# Editing a nanobody against a PPC domain protein

The target was a PPC domain-containing DNA-binding protein from Bacillales.

Target sequence: MSAKRQSVYNRDQGVMWGTLAKGQDLMQGLLEECKYHGVETGMVTCIGSLEQAYYVYGTKDSDGQPAYSNPVTIQGVMEILQGTGFICRDQEGKLDLHFHGLVIDQDGQIRGGHFLKGKNIILVTLEYSILVGQGIDAVRAYRPELGFQTIQYRRK

Starting nanobody sequence: QVQLQESGGGLVQAGGSLRLSCAASGRTEWIYAMGWFRQAPGKEREFVAAVRWDGGSTYYADSVKGRFTISRDNAKNTVFLQMNSLKPEDTAVYYCAGGYEISSPSVPKQYQYWGKGTQVTVSS

Predicted structure:
Amino acid sequence: MSAKRQSVYNRDQGVMWGTLAKGQDLMQGLLEECKYHGVETGMVTCIGSLEQAYYVYGTKDSDGQPAYSNPVTIQGVMEILQGTGFICRDQEGKLDLHFHGLVIDQDGQIRGGHFLKGKNIILVTLEYSILVGQGIDAVRAYRPELGFQTIQYRRK
Amino acid sequence: QVQLQESGGGLVQAGGSLRLSCAASGRTEWIYAMGWFRQAPGKEREFVAAVRWDGGSTYYADSVKGRFTISRDNAKNTVFLQMNSLKPEDTAVYYCAGGYEISSPSVPKQYQYWGKGTQVTVSS
């Protein structure tokens, strides 16, 4: 059974506050709380702890162009020193999260990058706030001229 | 390493059906979505269909909607493309592709892993 929901949305100030529990996935958990409160655009900041982190980082492809690494998995005890992300929609309208995390692992090594969904497992808690982009559309889409996905913003 | 292997291609008369399979092996835990692309001689590779692991969302090119169905067998890391009501225009080499983060399923550069392709020929 999941832990009781621990999120509160102050619509007048446009900020959501909350805590995710042990065993939840960081990114999916944040998206579920956004979905519950009807939040489709926003900026996340968080701290907490992880037992598993799953991310990519920047490198070069065989042509010397920017690319992502193969996925990295870390297991153990980690403190999240900083997590920052942007809540948006993908091109199909599904809620999406562009998230970077910085962790210190159990050996004292600082690691992190562009987090991938589904395999970032909370050890104790994840405490967060979300600055809600009221009146703003944010759509994450691939930009061929840039070679990367970017979020495009516009007023509703 | 992730390896993708297509099977099920062949020759079929217009109006017929084929079922393509794509089996993933190796570091299959790196796959979050799989899809199909196709390339006819002298044409650019085009998107056909994709499925993501997050809730099983499916995506189709307009040219195949209602005729093709993509499905997934999680237990075997295998994706299928059921192709019905085939037309001569569907003749192409069909490629299986996979990736770990795909926000734009129709974009080939979103996919990191590719099969060698299987030929589908639809005769009039």
């Amino acid at each position: 059974m999941s832990a009781k929901r621990q999120s509160v949305y102050n619509r007048d100030q446009g900020v959501m506050w909350g805590t995710l529990a042990k065993g939840q996935d960081l990114m999916q958990g944040l998206l579920e709380e956004c979905k519950y409160h009807g939040v489709e655009t926003g900026m996340v900041t968080c701290i907490g702890s992880l037992e598993q982190a799953y991310y990519v980082y920047g490198t070069k492809d065989s042509d010397g162009q920017p690319a992502y690494s193969n996925p990295v998995t870390i297991q153990g005890v980690m403190e999240i020193l900083q997590g920052t992300g942007f809540i948006c929609r993908d091109q199909e309208g599904k809620l999406d999260l562009h998230f970077h995390g910085l962790v210190i692992d159990q050996d004292g090594q600082i690691r992190g990058g562009h987090f991938l969904k589904g395999k970032n497992i909370i050890l104790v808690t994840l405490e967060y706030s979300i600055l809600v982009g009221q009146g703003i559309d944010a759509v994450r889409a691939y930009r061929p001229e840039l070679g990367f996905q970017t979020i495009q913003y516009r007023r509703k | 390493q992730v390896q993708l292997q297509e099977s099920g291609g062949g020759l079929v008369q217009a109006g017929g059906s084929l079922r393509l399979s794509c089996a993933a092996s190796g570091r299959t835990e790196w796959i979050y979505a799989m899809g199909w692309f196709r390339q006819a001689p002298g044409k650019e590779r085009e998107f056909v269909a994709a499925v993501r692991w997050d809730g099983g969302s499916t995506y189709y090119a307009d040219s195949v909607k209602g005729r093709f169905t993509i499905s997934r067998d999680n237990a075997k890391n295998t994706v299928f493309l059921q192709m019905n009501s085939l037309k001569p225009e569907d003749t192409a080499v069909y490629y299986c592709a996979g990736g770990y983060e795909i926000s734009s399923p129709s974009v080939p550069k979103q996919y990191q892993y590719w099969g060698k392709g299987t030929q589908v020929t639809v005769s009039s």

All structures and binding outcomes described here were predicted by computation, and none was measured in an assay.

Round 1. The edit R52H (numbering is sequential along each chain) replaced a CDR2 arginine that formed a salt bridge with target D90 but lay near the positive charge of target K94. Predicted binding was essentially unchanged, and the starting design remained the reference. H52 made no persistent contact, so losing the attraction and losing the repulsion may have cancelled out.

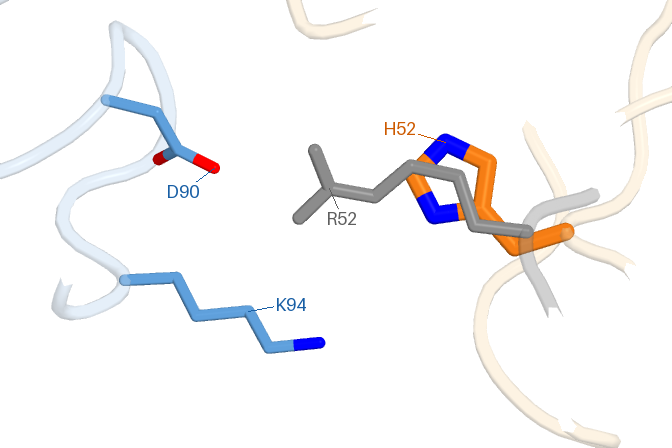
R52H beside target D90 and K94, with the old side chain gray, the new one orange and target residues blue. These views use one predicted model apiece and draw its polar contacts as dashes; a bond that most other predictions lack is treated as absent in the text.

Round 2. Y59F removed the hydroxyl from a CDR2 tyrosine resting against target E92. The edit was predicted to be helpful and entered the reference. F59 still lay against E92, while binder S103 lost a hydrogen bond to target Q149. These contacts did not explain the gain.

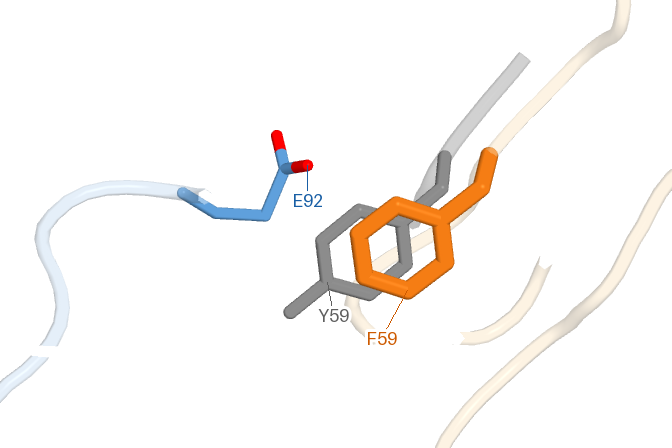
Y59F beside target E92.

Round 3. E101D shortened a CDR3 glutamate that hydrogen-bonded to target H114, touched H114 and L116, and formed a salt bridge with R140. Predicted affinity was higher, and the edit was kept. D101 retained those partners and added hydrogen bonds to target Q149. Binder S103 exchanged its bond to target D96 for bonds to the backbone of target Q91 and R140. The shorter acid probably let the loop settle closer without sacrificing the charge pair.

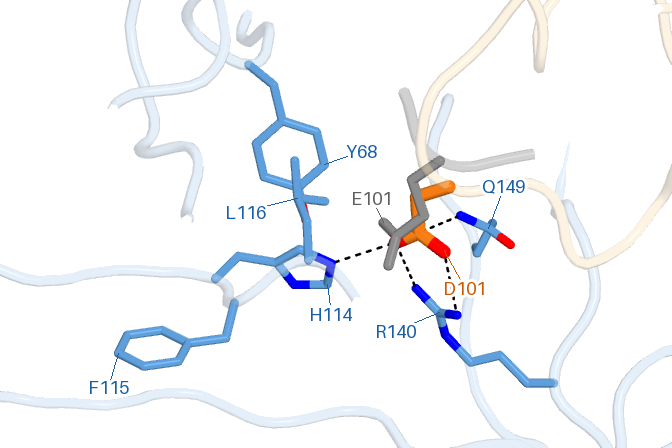
E101D among target Y68, H114, L116, R140 and Q149.

Round 4. F59Y restored the tyrosine beside target E92, and S103T added a methyl group to a CDR3 serine that touched target D90 and hydrogen-bonded to Q91, R140 and Q149. Predicted binding was reduced, so the reference stood. Y59 kept its contact, whereas T103 lay against R140 and Q149 without the serine's hydrogen bonds. Branching may have disturbed a close fit, although neither edit was tested alone here.

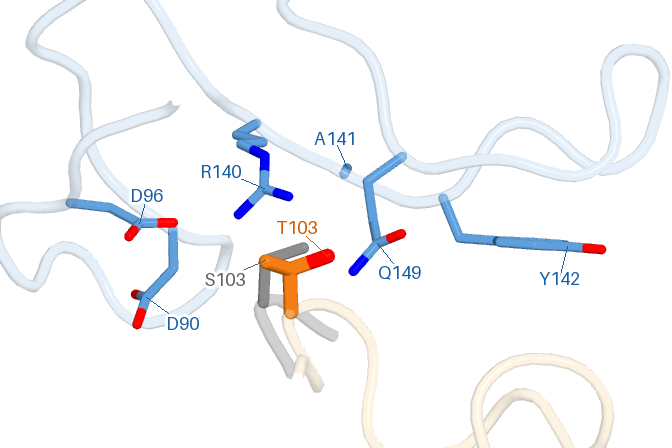
S103T near target D90, D96, R140, Y142 and Q149.

Round 5. S57D replaced a CDR2 serine hydrogen-bonded to target K94, while D101E lengthened the acid contacting target H114, L116, R140 and Q149. Predicted affinity was much lower, and neither edit was kept. D57 formed a salt bridge with K94, but binder R52 now lay close to that like charge. E101 lacked the bonds to Q149, and binder S103 lost its bonds to the target backbone. This reversal of round 3 suggested that the glutamate contributed to the loss.

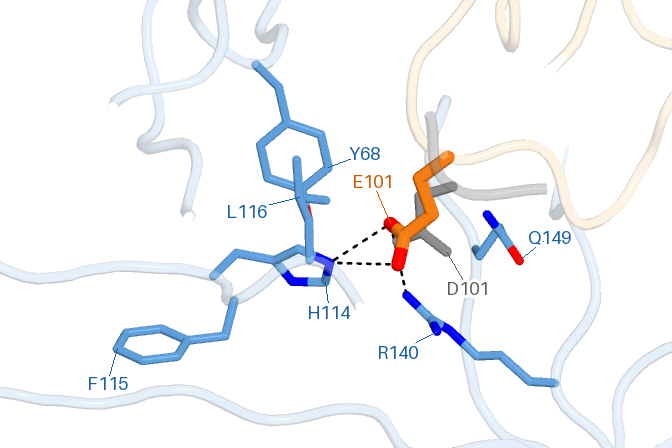
D101E among target Y68, H114, L116, R140 and Q149.

Round 6. Y32L changed a CDR1 tyrosine lying against target K117, and V107T put a hydroxyl into a CDR3 side chain touching target Y142. The pair was predicted to be very harmful and was dropped. L32 touched target Y54 instead, T107 stayed on Y142, and binder D101 lost contact with target L116. New polar contacts elsewhere apparently could not offset removing the ring, making the valine site more polar, or both.

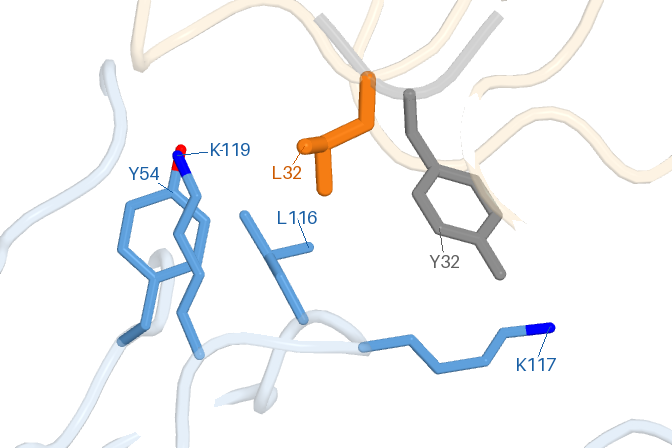
Y32L near target Y54, L116, K117 and K119.

Round 7. E29Q neutralized a CDR1 glutamate whose backbone hydrogen-bonded to target Y54 and K119. Predicted affinity was lower, and E29 stayed. Q29 made the same backbone bonds, so direct contacts offered no explanation. A longer-range attraction to target lysines such as K119 may have been lost.

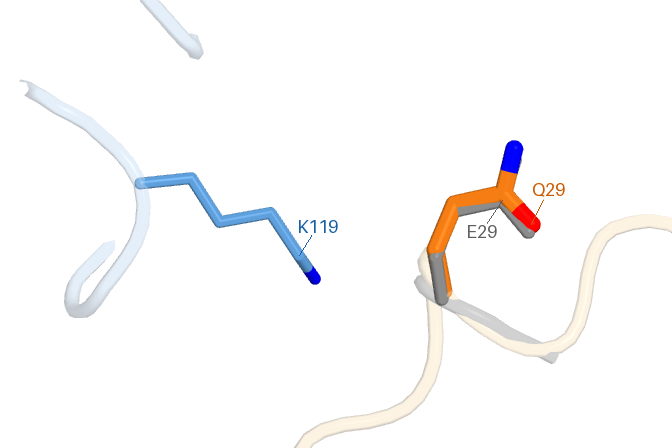
E29Q beside target K119.

Round 8. D54E extended a CDR2 aspartate that held target K94 through a salt bridge, packing and a backbone hydrogen bond. P105A replaced a CDR3 proline resting on target E92. Together they reduced predicted binding and were discarded. E54 left K94 to hydrogen-bond with target Q28, and A105 only grazed E92. Either loss could have outweighed a new salt bridge between binder R52 and target E92.

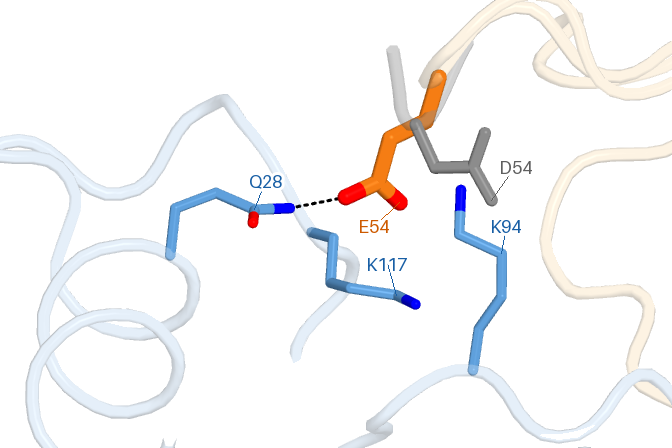
D54E near target Q28, K94 and K117.

Round 9. F59I exchanged the ring against target E92 for a branched chain, and D101E again lengthened the acid bonded to target H114, R140 and Q149. The combination was predicted to be harmful, leaving the reference in place. I59 still touched E92, but E101 made no bonds to Q149, and the backbone bond between binder S103 and target Q91 disappeared. Some CDR1 contacts also lapsed. The pattern again favored aspartate, with the isoleucine's effect unresolved.

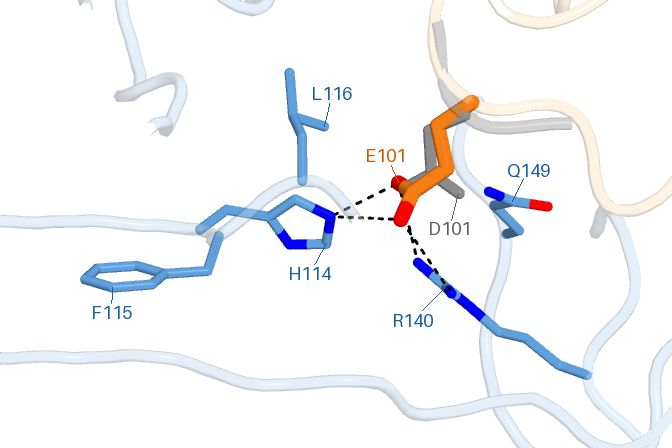
D101E beside target H114, F115, L116, R140 and Q149.

Round 10. D101Y and S103M enlarged two CDR3 residues that between them bonded to target Q91, H114, R140 and Q149. Predicted binding was sharply reduced, and the variant was set aside. It could not be placed reliably on the target, so its contacts were unknown. Added bulk and the loss of the charge pair were plausible causes.

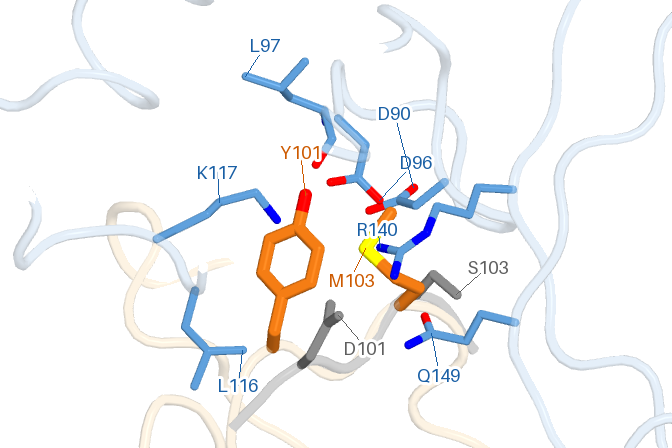
D101Y and S103M overlaid on the reference pose, near target D90, D96, L116, R140 and Q149.

Round 11. Y32L again removed the ring against target K117, this time with V107I, which enlarged the valine on target Y142. Predicted affinity was lower, and both edits were dropped. I107 kept its contact, but L32 only brushed target Y54, L116 and K117, and binder D101, S103 and P105 lost contacts. With round 6, this suggested that the tyrosine mattered, though Y32L was never isolated.

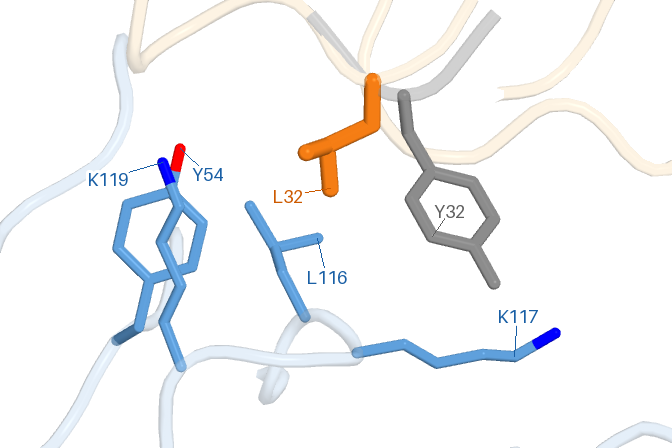
Y32L beside target Y54, L116, K117 and K119.

Round 12. Y113L replaced a CDR3 tyrosine in only glancing contact with target P71. The edit was predicted to be harmful and was not retained. L113 found no lasting partner, while binder E29 lost its backbone bonds to target Y54 and K119, and binder W30 traded target N70 for K119. The tyrosine may therefore have helped to position CDR1.

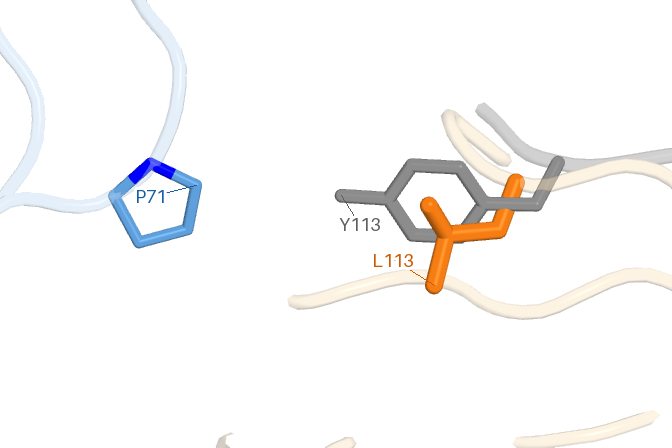
Y113L beside target P71.

Round 13. S57D again replaced the serine bonded to target K94, now with P105I at the proline against target E92. Predicted binding was improved, and both edits joined the reference. D57 formed a salt bridge with K94, and I105 lay against E92 while adding a backbone hydrogen bond to it. Binder Y32 gained a bond to target Q28, although binder S103 lost some of its bonds. The gain could have come from the charge pair, from a backbone NH that proline lacks, or from both.

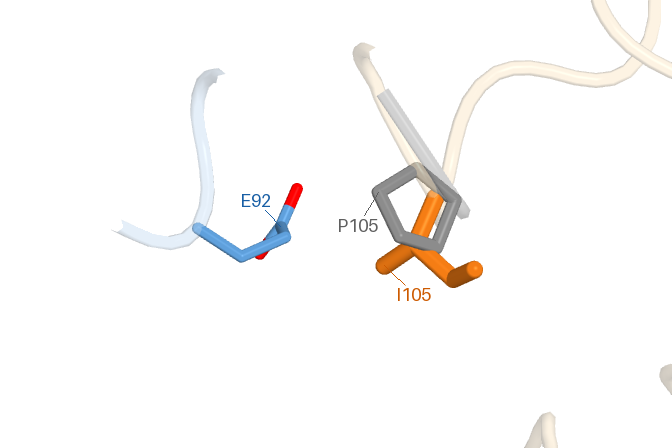
P105I beside target E92.

Round 14. F59Y returned the hydroxyl near target E92. Y100W enlarged a CDR3 tyrosine that lay on target V56, P71 and L116 and hydrogen-bonded to the backbone of S69. Predicted affinity was higher, making this variant the reference. Y59 stayed on E92, while W100 gave up the S69 bond, kept the other contacts and reached target Y68. Binder D101 lost its side-chain bond to target Q149. Fuller coverage of the hydrophobic patch was the likelier cause, since tyrosine at 59 had been the poorer choice in round 2, but Y100W was not tested alone.

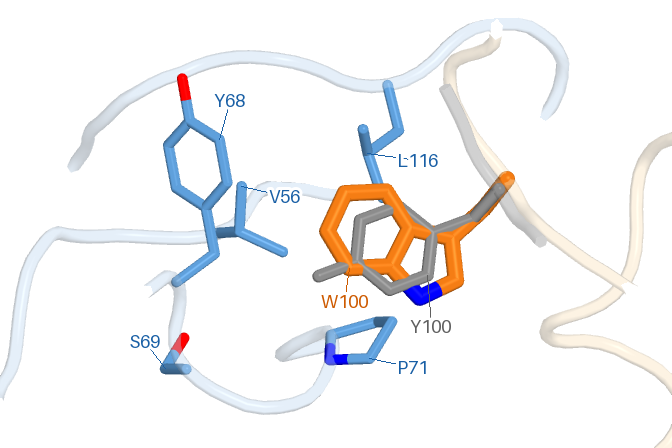
Y100W among target V56, Y68, S69, P71 and L116.

Round 15. Q110I replaced a CDR3 glutamine that touched target Y142 and hydrogen-bonded to Q149. Predicted binding was reduced, so the glutamine stayed. I110 touched both target residues, but its side chain could not hydrogen-bond. Nonpolar contact was probably a poor substitute for the pairing of two amides.

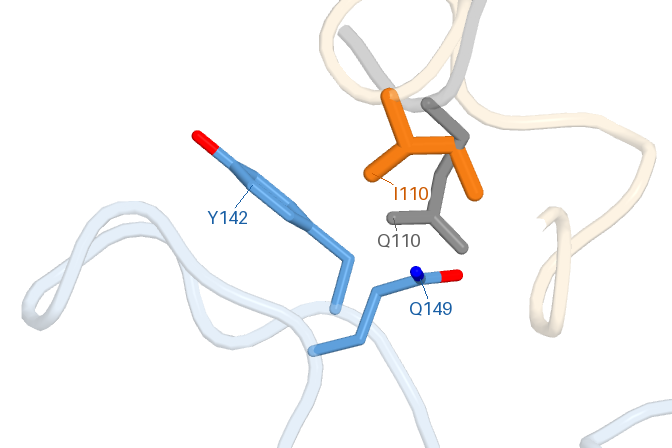
Q110I beside target Y142 and Q149.

Round 16. S103Y put a ring in place of the serine bonded to target Q91, R140 and Q149, and Q110L replaced the glutamine contacting target Y142 and Q149. Predicted affinity was far lower, and the reference stood. No dependable binding pose emerged. Crowding at binder position 103 and the loss of polar partners for Q149 were possible reasons.

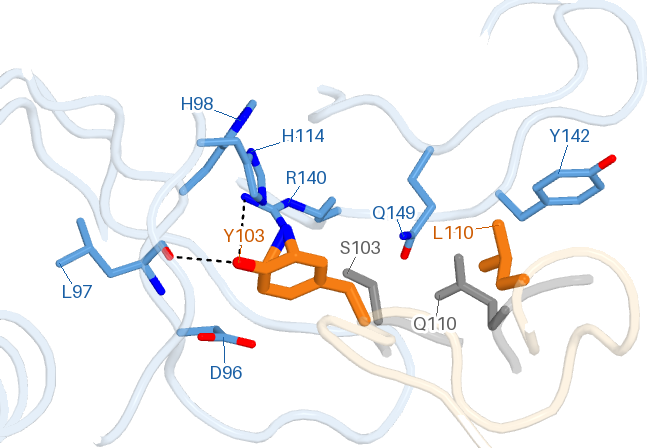
S103Y and Q110L near target D96, H98, H114, R140, Y142 and Q149.

The best design was the reference from round 14, with far higher predicted affinity than the start. It carried S57D, Y100W, E101D and P105I, with position 59 back at tyrosine.

Final nanobody sequence: QVQLQESGGGLVQAGGSLRLSCAASGRTEWIYAMGWFRQAPGKEREFVAAVRWDGGDTYYADSVKGRFTISRDNAKNTVFLQMNSLKPEDTAVYYCAGGWDISSISVPKQYQYWGKGTQVTVSS

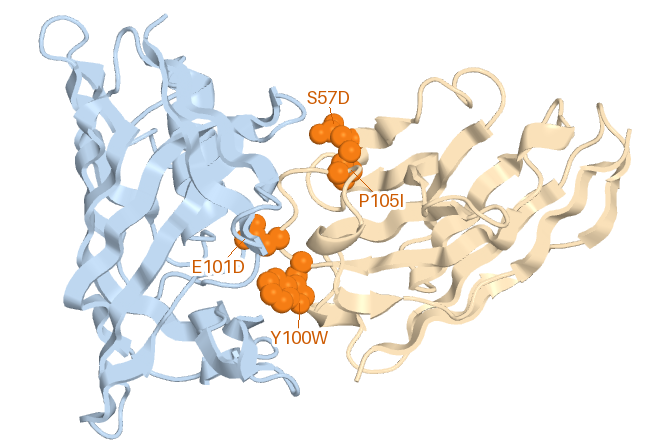
The final complex, with the target pale blue, the binder pale orange and side chains that differ from the start as orange spheres.

Against this target, the predictions favored a CDR3 combining a large aromatic residue with compact polar ones. Tryptophan at binder position 100 covered target V56, Y68, P71 and L116. Aspartate at 101, serine at 103 and glutamine at 110 suited the polar surface of target Q91, H114, R140 and Q149. Isoleucine at 105 and valine at 107 lay against target E92 and Y142, respectively.

Around this core, the predictions favored aspartates at binder positions 54 and 57 facing target K94, glutamate at 29, and tyrosines at 32 and 113. Position 52 tolerated histidine, and both phenylalanine and tyrosine at 59 appeared in improved designs. The predictions argued against a longer residue at 101, branching or bulk at 103, a nonpolar residue at 110, neutralizing 29, and leucine at 32 or 113. The preferences at 32, 54, 57, 100, 103, 105 and 107 rested on paired edits and were correspondingly less certain.